# Nanobody design against a Cyanophyceae toxin

The target is a toxin from Cyanophyceae: MSKEHRNVKLTLQAEEEFLEIYLYGKENWGKERAELFIIALYERFRLLCNNPEIGRKRDEFYPGCRSWIFENYVIFYQIKDTELEIIGVIHGSKDINLSR

The starting binder is a nanobody, numbered sequentially along its chain: QVQLVESGGGSVQAGGSLRLSCAASGQTDYIFSMGWFRQAPGKEREGVAALRILSGATYYADSVKGRFTVSLDNAKNTVYLQMNSLKPEDTALYYCAASRTIYRRYLGPENYDYWGQGTQVTVSA

In silico complex, binder last:
């Protein structure tokens, strides 16, 4: 009998970023490729659920925040009891300025 | 391929409550949005409520805000619509819908890929 796994949960900000990634892909690569990319990104969230401590510690954003690189994006997340919370999905070409 | 099956419809007097259920089966791993729509005879299908699967964010038509609540049971792949303070104008065939994508216009039927057959809700004065 297996324990329940953590569920993927997105903050509202992360979900808006998830939406923007899809819309960008749809406009530039077409609907099919954009959907495949979103599925791949979601699958990376699921993989992080299985071994959430492999991400780089990023406590400067939030206590317990971690990051993981996927393609040209950086996934920011936080480990919770029953969920892996995705805090942001930010294109790696963007400067991430934490203090201000 | 995703199959959506609604249940919980019926007849109720004004002021009453009903809870609709929508069970999703098949290839549901990549459904990111679900919503409830309704269609009264002679009218166009209109969005009632929607839920983004990954954030839990919910959206409602102005005509049902405060009276209807959409929710999700991930363990059962089931979305619910709790309908309170029902009015005769809520009478319609209610459809569950699901999308493999996320769109800004959550109550637009054009954004949904999969549809159930509908469950009838009748509210008498």
């Amino acid at each position: 009998m297996s324990k329940e796994h953590r569920n993927v949960k997105l903050t509202l900000q992360a979900e808006e970023e998830f939406l923007e990634i899809y819309l960008y892909g749809k406009e530039n690569w077409g609907k099919e490729r954009a959907e495949l990319f979103i599925i791949a990104l979601y699958e990376r969230f699921r993989l992080l659920c299985n071994n959430p401590e492999i991400g780089r510690k990023r406590d400067e954003f939030y206590p317990g925040c971690r990051s993981w690189i996927f393609e040209n994006y950086v996934i920011f997340y936080q480990i919770k009891d029953t969920e892996l919370e995705i805090i942001g999905v930010i294109h790696g070409s963007k400067d991430i300025n934490l203090s201000r | 391929q995703v199959q959506l099956v609604e249940s919980g419809g019926g007849s109720v007097q004004a002021g009453g409550s009903l809870r609709l259920s929508c069970a999703a089966s098949g290839q549901t791993d990549y459904i990111f949005s679900m919503g409830w729509f309704r269609q009264a005879p002679g009218k166009e299908r209109e969005g009632v409520a929607a839920l983004r699967i990954l954030s839990g964010a919910t959206y409602y038509a102005d005509s049902v805000k405060g009276r209807f609540t959409v929710s999700l049971d991930n363990a059962k792949n089931t979305v619910y619509l709790q309908m309170n303070s029902l009015k005769p104008e809520d009478t319609a065939l209610y459809y569950c819908a699901a999308s493999r994508t996320i769109y800004r216009r959550y109550l637009g039927p054009e954004n949904y890929d999969y549809w159930g057959q509908g469950t009838q809700v009748t509210v008498s004065a």

All structures and outcomes here come from computation, not from experiment.

Candidate 1. The replacements are Y to F at position 30, L to G at 54 and Y to H at 103. Y30 hydrogen-bonds to target E43, L54 lies against target L10, F18 and Y42, and Y103 hydrogen-bonds to target Y22. Predicted affinity following these replacements turns out far lower than at the start. The model cannot place the variant reliably, and no single replacement can be blamed.

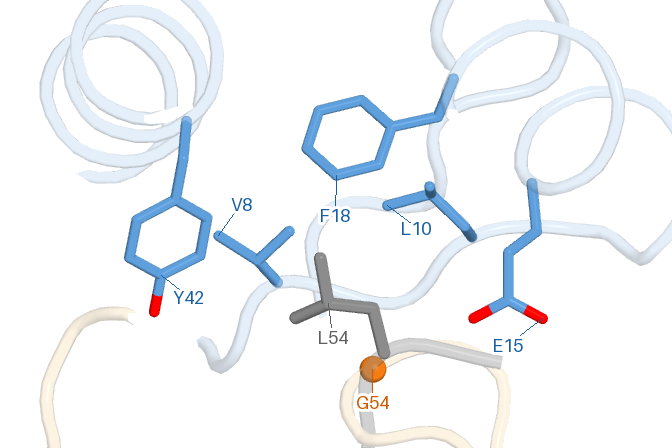
L to G at 54, overlaid on the earlier pose, with the old residue gray, the new one orange and target L10, F18 and Y42 blue. Dashes in these pictures mark polar contacts in a single prediction; the discussion ignores those that don't recur across predictions.

Candidate 2. The starting design receives D to L at position 29, T to P at 101 and I to P at 102. D29 grazes target Y42 and R46, T101 meets target Y22 and E35, and I102 meets target E15, F18 and L19. By the model's reckoning, this variant is a stronger binder, and it becomes the running best. L29 settles against target Y42 and R46, both prolines touch target Y22, and binder D113 gains a salt bridge to target K31. Added nonpolar contact and a stiffer CDR3 loop may both contribute.

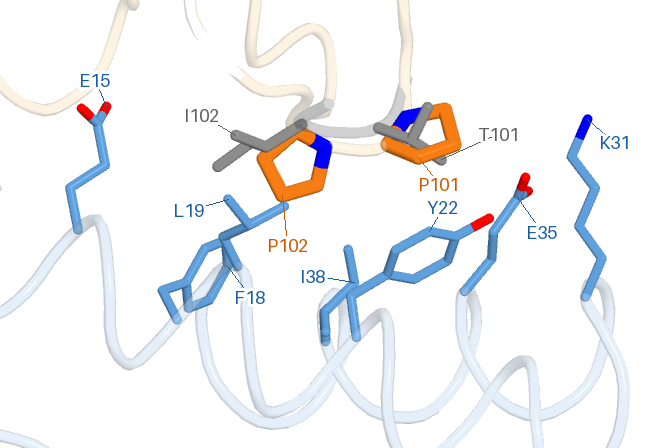
T to P at 101 and I to P at 102, with target L19, Y22 and E35.

Candidate 3. This combines I to L at position 53, R to D at 100 and P to Y at 102. I53 skims target E15, R100 rests on target I39, and P102 on target L19 and Y22. Due to these replacements, the modelled interaction is severely undermined. The binder shifts, and its L29 and Y30 leave target Y42. D100 pairs with target K31 but sits near target E35, so charge repulsion may be involved, as may the bulk of Y102.

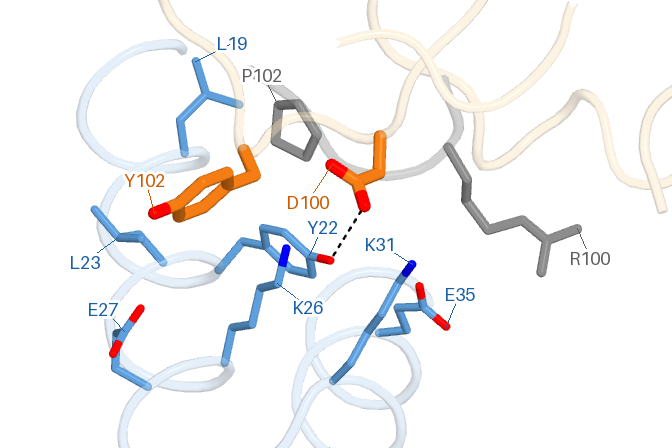
R to D at 100 and P to Y at 102, with target L23, K31 and E35.

Candidate 4. The sole replacement is L to K at position 54. L54 makes a backbone-to-backbone hydrogen bond with target L10 and nestles among target L10, F18 and Y42. The computed verdict is greatly reduced binding. No dependable pose emerges, probably because a charged group is costly to bury in this hydrophobic patch.

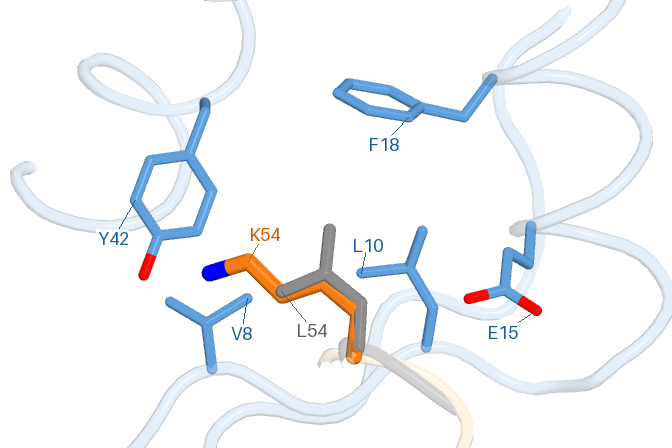
L to K at 54, overlaid on the earlier pose, with target L10, F18 and Y42.

Candidate 5. The replacements are F to I at position 32, S to F at 55 and P to W at 102. F32 contacts target F18, I38 and Y42, S55 hydrogen-bonds to target E15, and P102 contacts target L19 and Y22. If these are applied, binding is expected to go down sharply. The binder's placement becomes uncertain. Two large new rings may crowd the interface, while isoleucine may fill the space of F32 poorly.

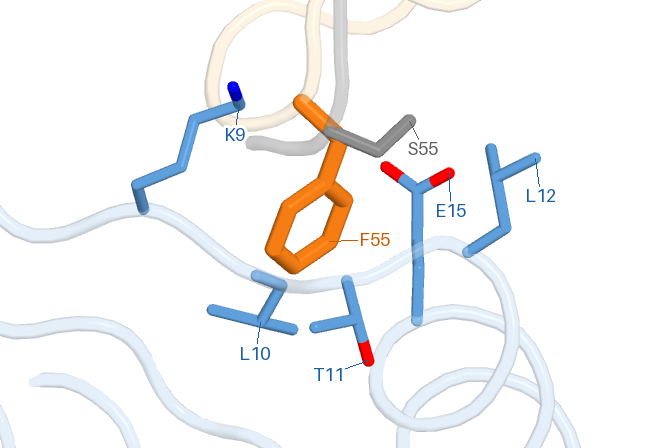
S to F at 55, overlaid on the earlier pose, with target L10, L12 and E15.

Candidate 6. This carries R to I at position 52, S to N at 55 and P back to I at 102. R52 forms salt bridges with target E15 and E16, S55 bonds to the same E15, and P102 touches target L19 and Y22. Predicted affinity turns out far lower, with no reliable pose. Since the starting design accommodates I102, disturbed polar contacts around target E15 seem the likelier cause.

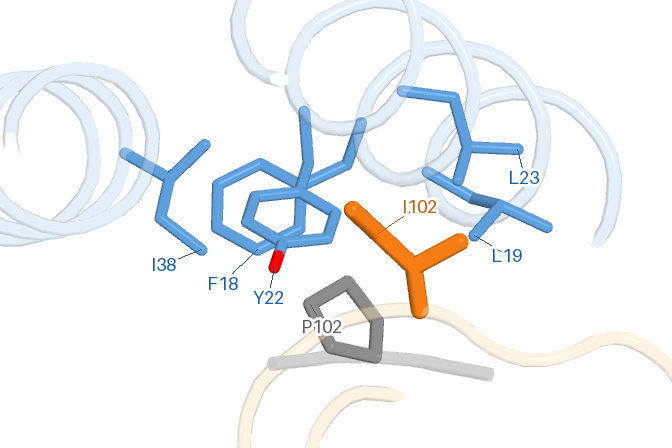
P to I at 102, overlaid on the earlier pose, with target F18, L19 and Y22.

Candidate 7. The replacement is G to D at position 108, a CDR3 site with no lasting target contact. By the model's reckoning, the variant binds more strongly than the running best, and D108 is carried forward. It also stays clear of the target, but binder P102 and R104 now lean on target E15 and E16, respectively. The effect appears indirect, perhaps because giving up a flexible glycine steadies the loop.

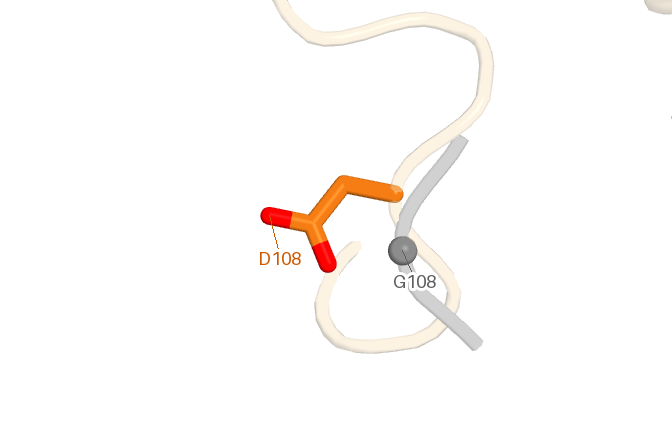
G to D at 108, with no target residue near enough to draw.

Candidate 8. S to G at position 55 changes a residue that touches and hydrogen-bonds to target E15. Due to this replacement, the predicted interaction is badly undermined. G55 bonds to that glutamate only through its backbone, and the packing gained in candidate 7 disappears. The serine hydroxyl probably matters as a partner for the carboxylate, and glycine may also loosen CDR2.

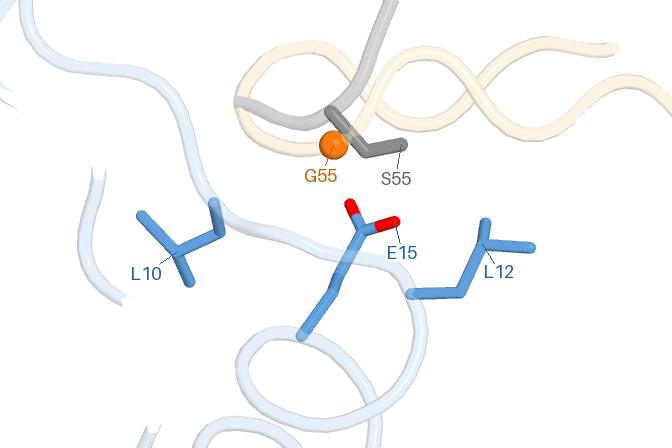
S to G at 55, with target L10, L12 and E15.

Candidate 9. The replacements are S to A at position 33, S to K at 99 and Y to S at 103. Neither serine keeps contact with the target, whereas Y103 rests on and hydrogen-bonds to target Y22. The model's verdict is reduced binding. S103 only brushes target L19, and binder R100 comes away from target E35 and I39. That loss may matter, but this candidate cannot show which replacement causes it.

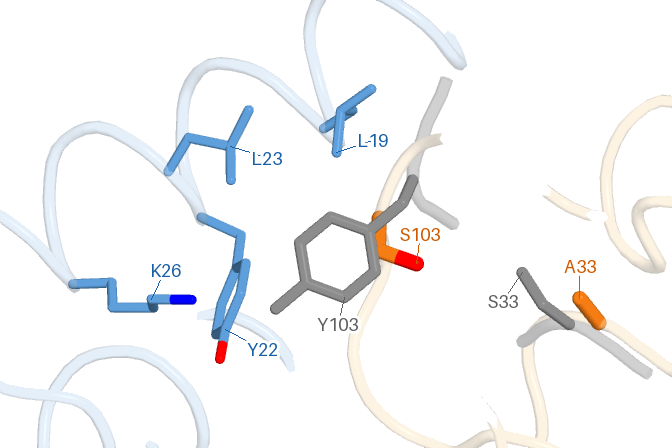
Y to S at 103 and S to A at 33, with target L19 and Y22.

Candidate 10. This combines I to V at position 53, S to K at 99 and R to K at 100. Of these, only R100 steadily engages the target, lying along E35 and I39 and forming a salt bridge with E35. If these are applied, binding is predicted to go down steeply. None of the new residues holds a target contact, and binder F32 loses target I38, suggesting a disturbance that spreads to CDR1.

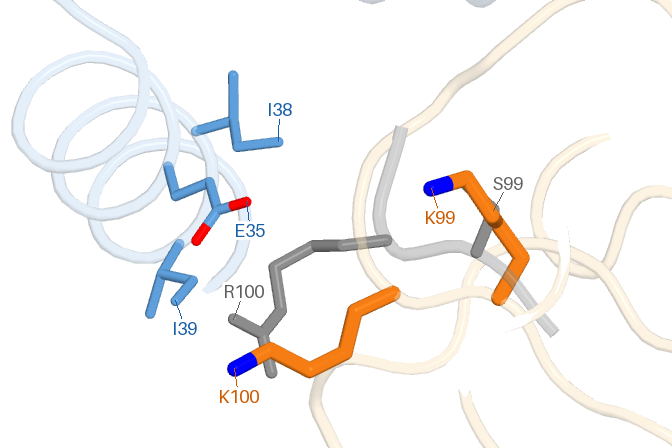
R to K at 100 and S to K at 99, with target E35, I38 and I39.

Candidate 11. S to K at position 99 now comes alone, at a site with no stable target contact. Computed affinity following this replacement turns out far lower. K99 finds no target partner, while binder R100 loses its packing against target E35 and I39, and P102 leaves target E15. The long, charged side chain likely displaces the neighbouring part of CDR3, which could also help explain candidates 9 and 10.

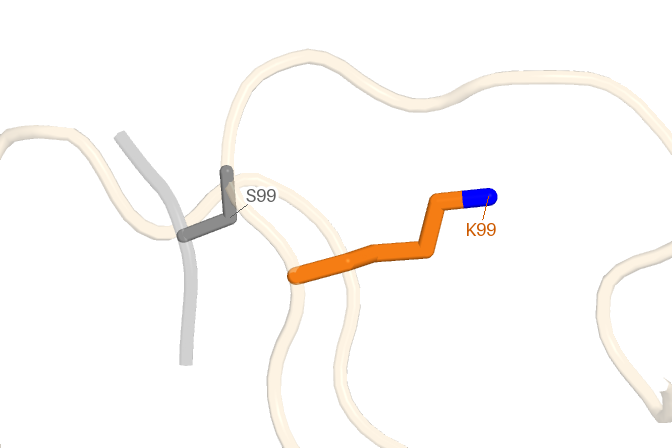
S to K at 99, with no target residue within drawing range.

Candidate 12. Y to S at position 103 also comes alone, replacing the residue that lies against and hydrogen-bonds to target Y22. By the model's reckoning, the variant is about as good a binder as the running best, which is retained. S103 makes only glancing contact with target L19, so the pairing of the two tyrosines seems to contribute little.

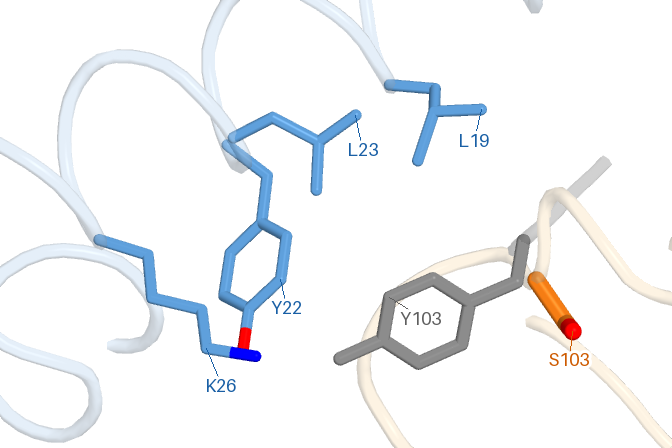
Y to S at 103, with target L19, Y22 and L23.

Candidate 13. R to K at position 100 changes the side chain that spans target E35 and I39 and pairs with the former's charge. Due to this replacement, the modelled interaction is undermined. K100 merely grazes target I38. Positive charge alone is apparently insufficient, and the fit across those two target residues may count for more.

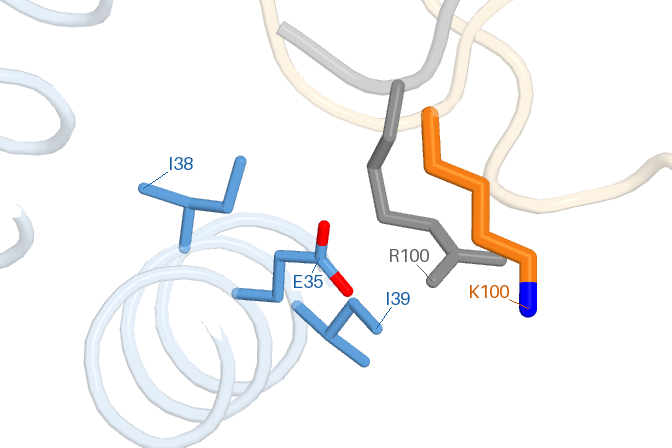
R to K at 100, with target E35, I38 and I39.

Candidate 14. The replacements are R to A at position 52, L to Y at 54 and S to G at 55. R52 and S55 contact target E15, and L54 sits among target L10, F18 and Y42. The predicted verdict is much reduced binding, and the model settles on no clear pose. G55 is unfavorable by itself in candidate 8, and the other two replacements may further weaken the hold of CDR2.

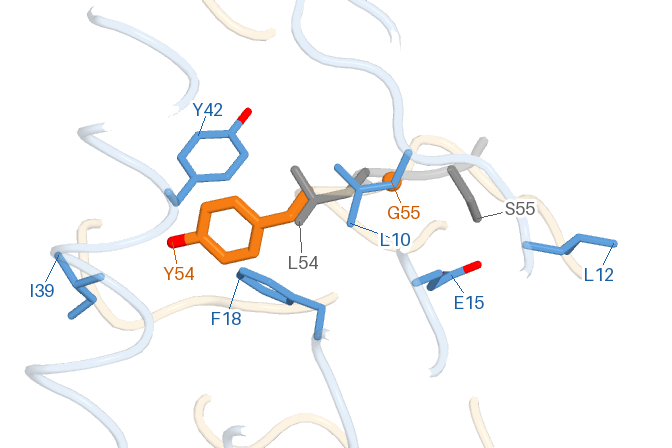
L to Y at 54 and S to G at 55, with target L10, E15, F18 and Y42.

Candidate 15. This carries Y to E at position 30, A to Y at 57 and R to L at 104. Y30 covers target I39, Y42 and E43, A57 skims target L12, and R104 forms salt bridges with target E16 and E20. If these are applied, binding is expected to fall a long way. There is no trustworthy pose to inspect, though E30 would plausibly repel target E43.

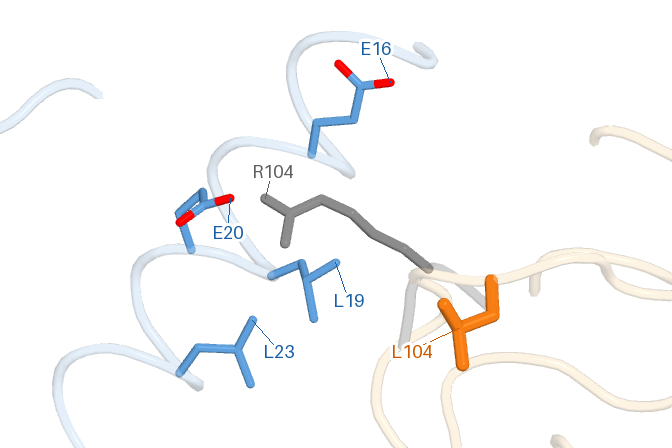
R to L at 104, with target E16, L19 and E20.

Candidate 16. The replacement is Y to L at position 30, where tyrosine lies across target I39, Y42 and E43 and hydrogen-bonds to the last. Predicted affinity turns out far lower. L30 retains only target I39, and binder F32 loses target Y42. Leucine is hydrophobic but lacks the flat ring and hydroxyl that probably let tyrosine serve both the nonpolar and acidic parts of this helix.

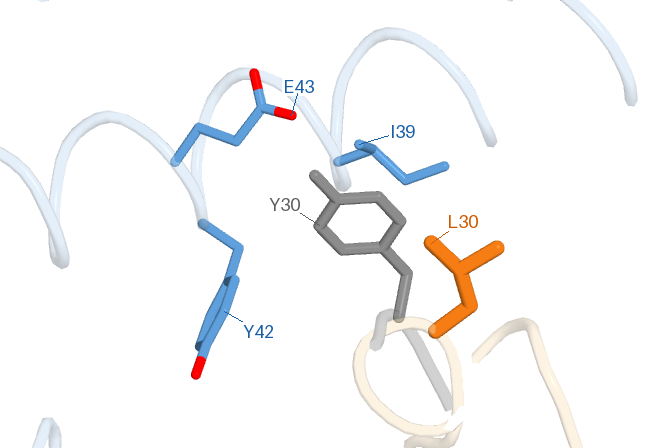
Y to L at 30, with target I39, Y42 and E43.

Candidate 17. The replacement is R to Y at position 100, which contacts target E35 and I39. By the model's reckoning, this variant is a weaker binder than the running best. Y100 keeps target I39 but loses E35. A rigid ring may be less able to lie along both than a flexible chain.

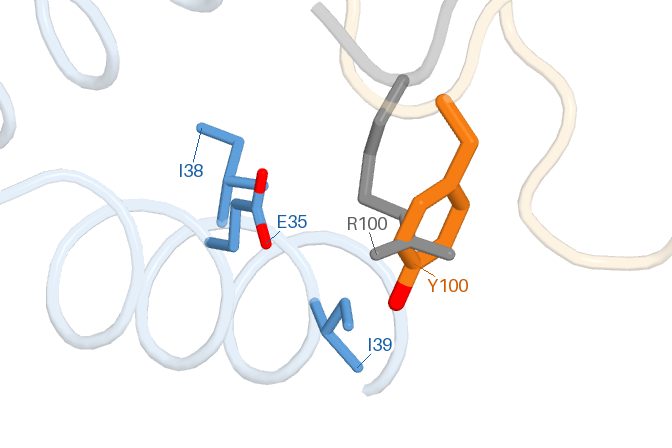
R to Y at 100, with target E35, I38 and I39.

Candidate 18. This combines Y to L at position 59, R to M at 100 and R to Y at 104. Y59 brushes target L12, R100 spans target E35 and I39, and R104 touches target L19 and pairs with target E16 and E20. Due to these replacements, the predicted interaction is reinforced, and all three are kept. M100 lies along target E35 and I39 without a salt bridge, L59 and Y104 have no lasting target contact, and binder Y103 moves from target Y22 to L19. Shape may matter more than charge at 100, but no replacement is isolated, and the contacts do not clearly explain the gain.

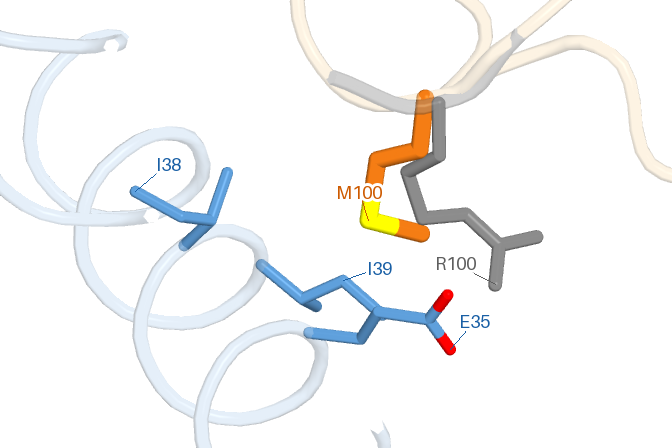
R to M at 100, with target E35, I38 and I39.

Candidate 18 is the best design overall and is predicted to bind far better than the start. It carries the new residues L29, L59, M100, P101, P102, Y104 and D108: QVQLVESGGGSVQAGGSLRLSCAASGQTLYIFSMGWFRQAPGKEREGVAALRILSGATLYADSVKGRFTVSLDNAKNTVYLQMNSLKPEDTALYYCAASMPPYYRYLDPENYDYWGQGTQVTVSA

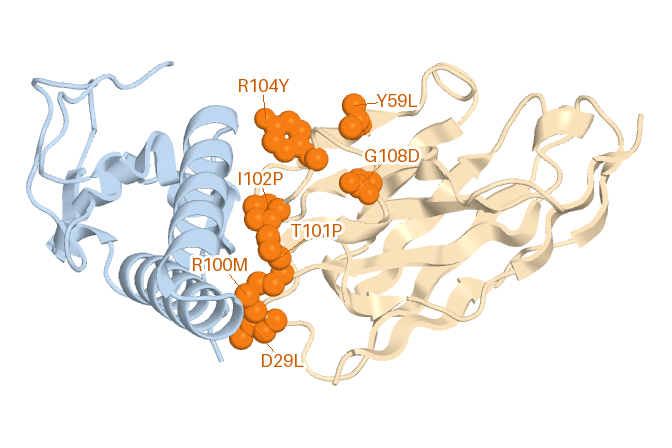
The whole final complex, with the target pale blue, the binder pale orange and side chains that differ from the start as orange spheres.

The predictions favor a binder that covers the target's hydrophobic surface at L10, F18, L19, Y22, I39 and Y42 while offering polar partners to its E15 and E43. On the binder, the clearest preferences are a hydrogen-bonding aromatic at 30, a nonpolar leucine at 54 and a small hydroxyl side chain at 55. F32 adds aromatic contact and R52 a salt bridge to target E15, though neither is tested alone. Position 100 appears to need a side chain that fits along both target E35 and I39, as methionine and arginine do. L29 and the prolines at 101 and 102 are favored as a group, and D108 helps without a steady target contact of its own. Position 103 tolerates serine, and the salt bridges of R104 appear dispensable.

The predictions argue against lysine at binder positions 54, 99 or 100, glycine at 55, leucine at 30 and tyrosine at 100. Acidic residues at 30 or 100 and large rings at 102 also look unfavorable, although they appear only alongside other replacements.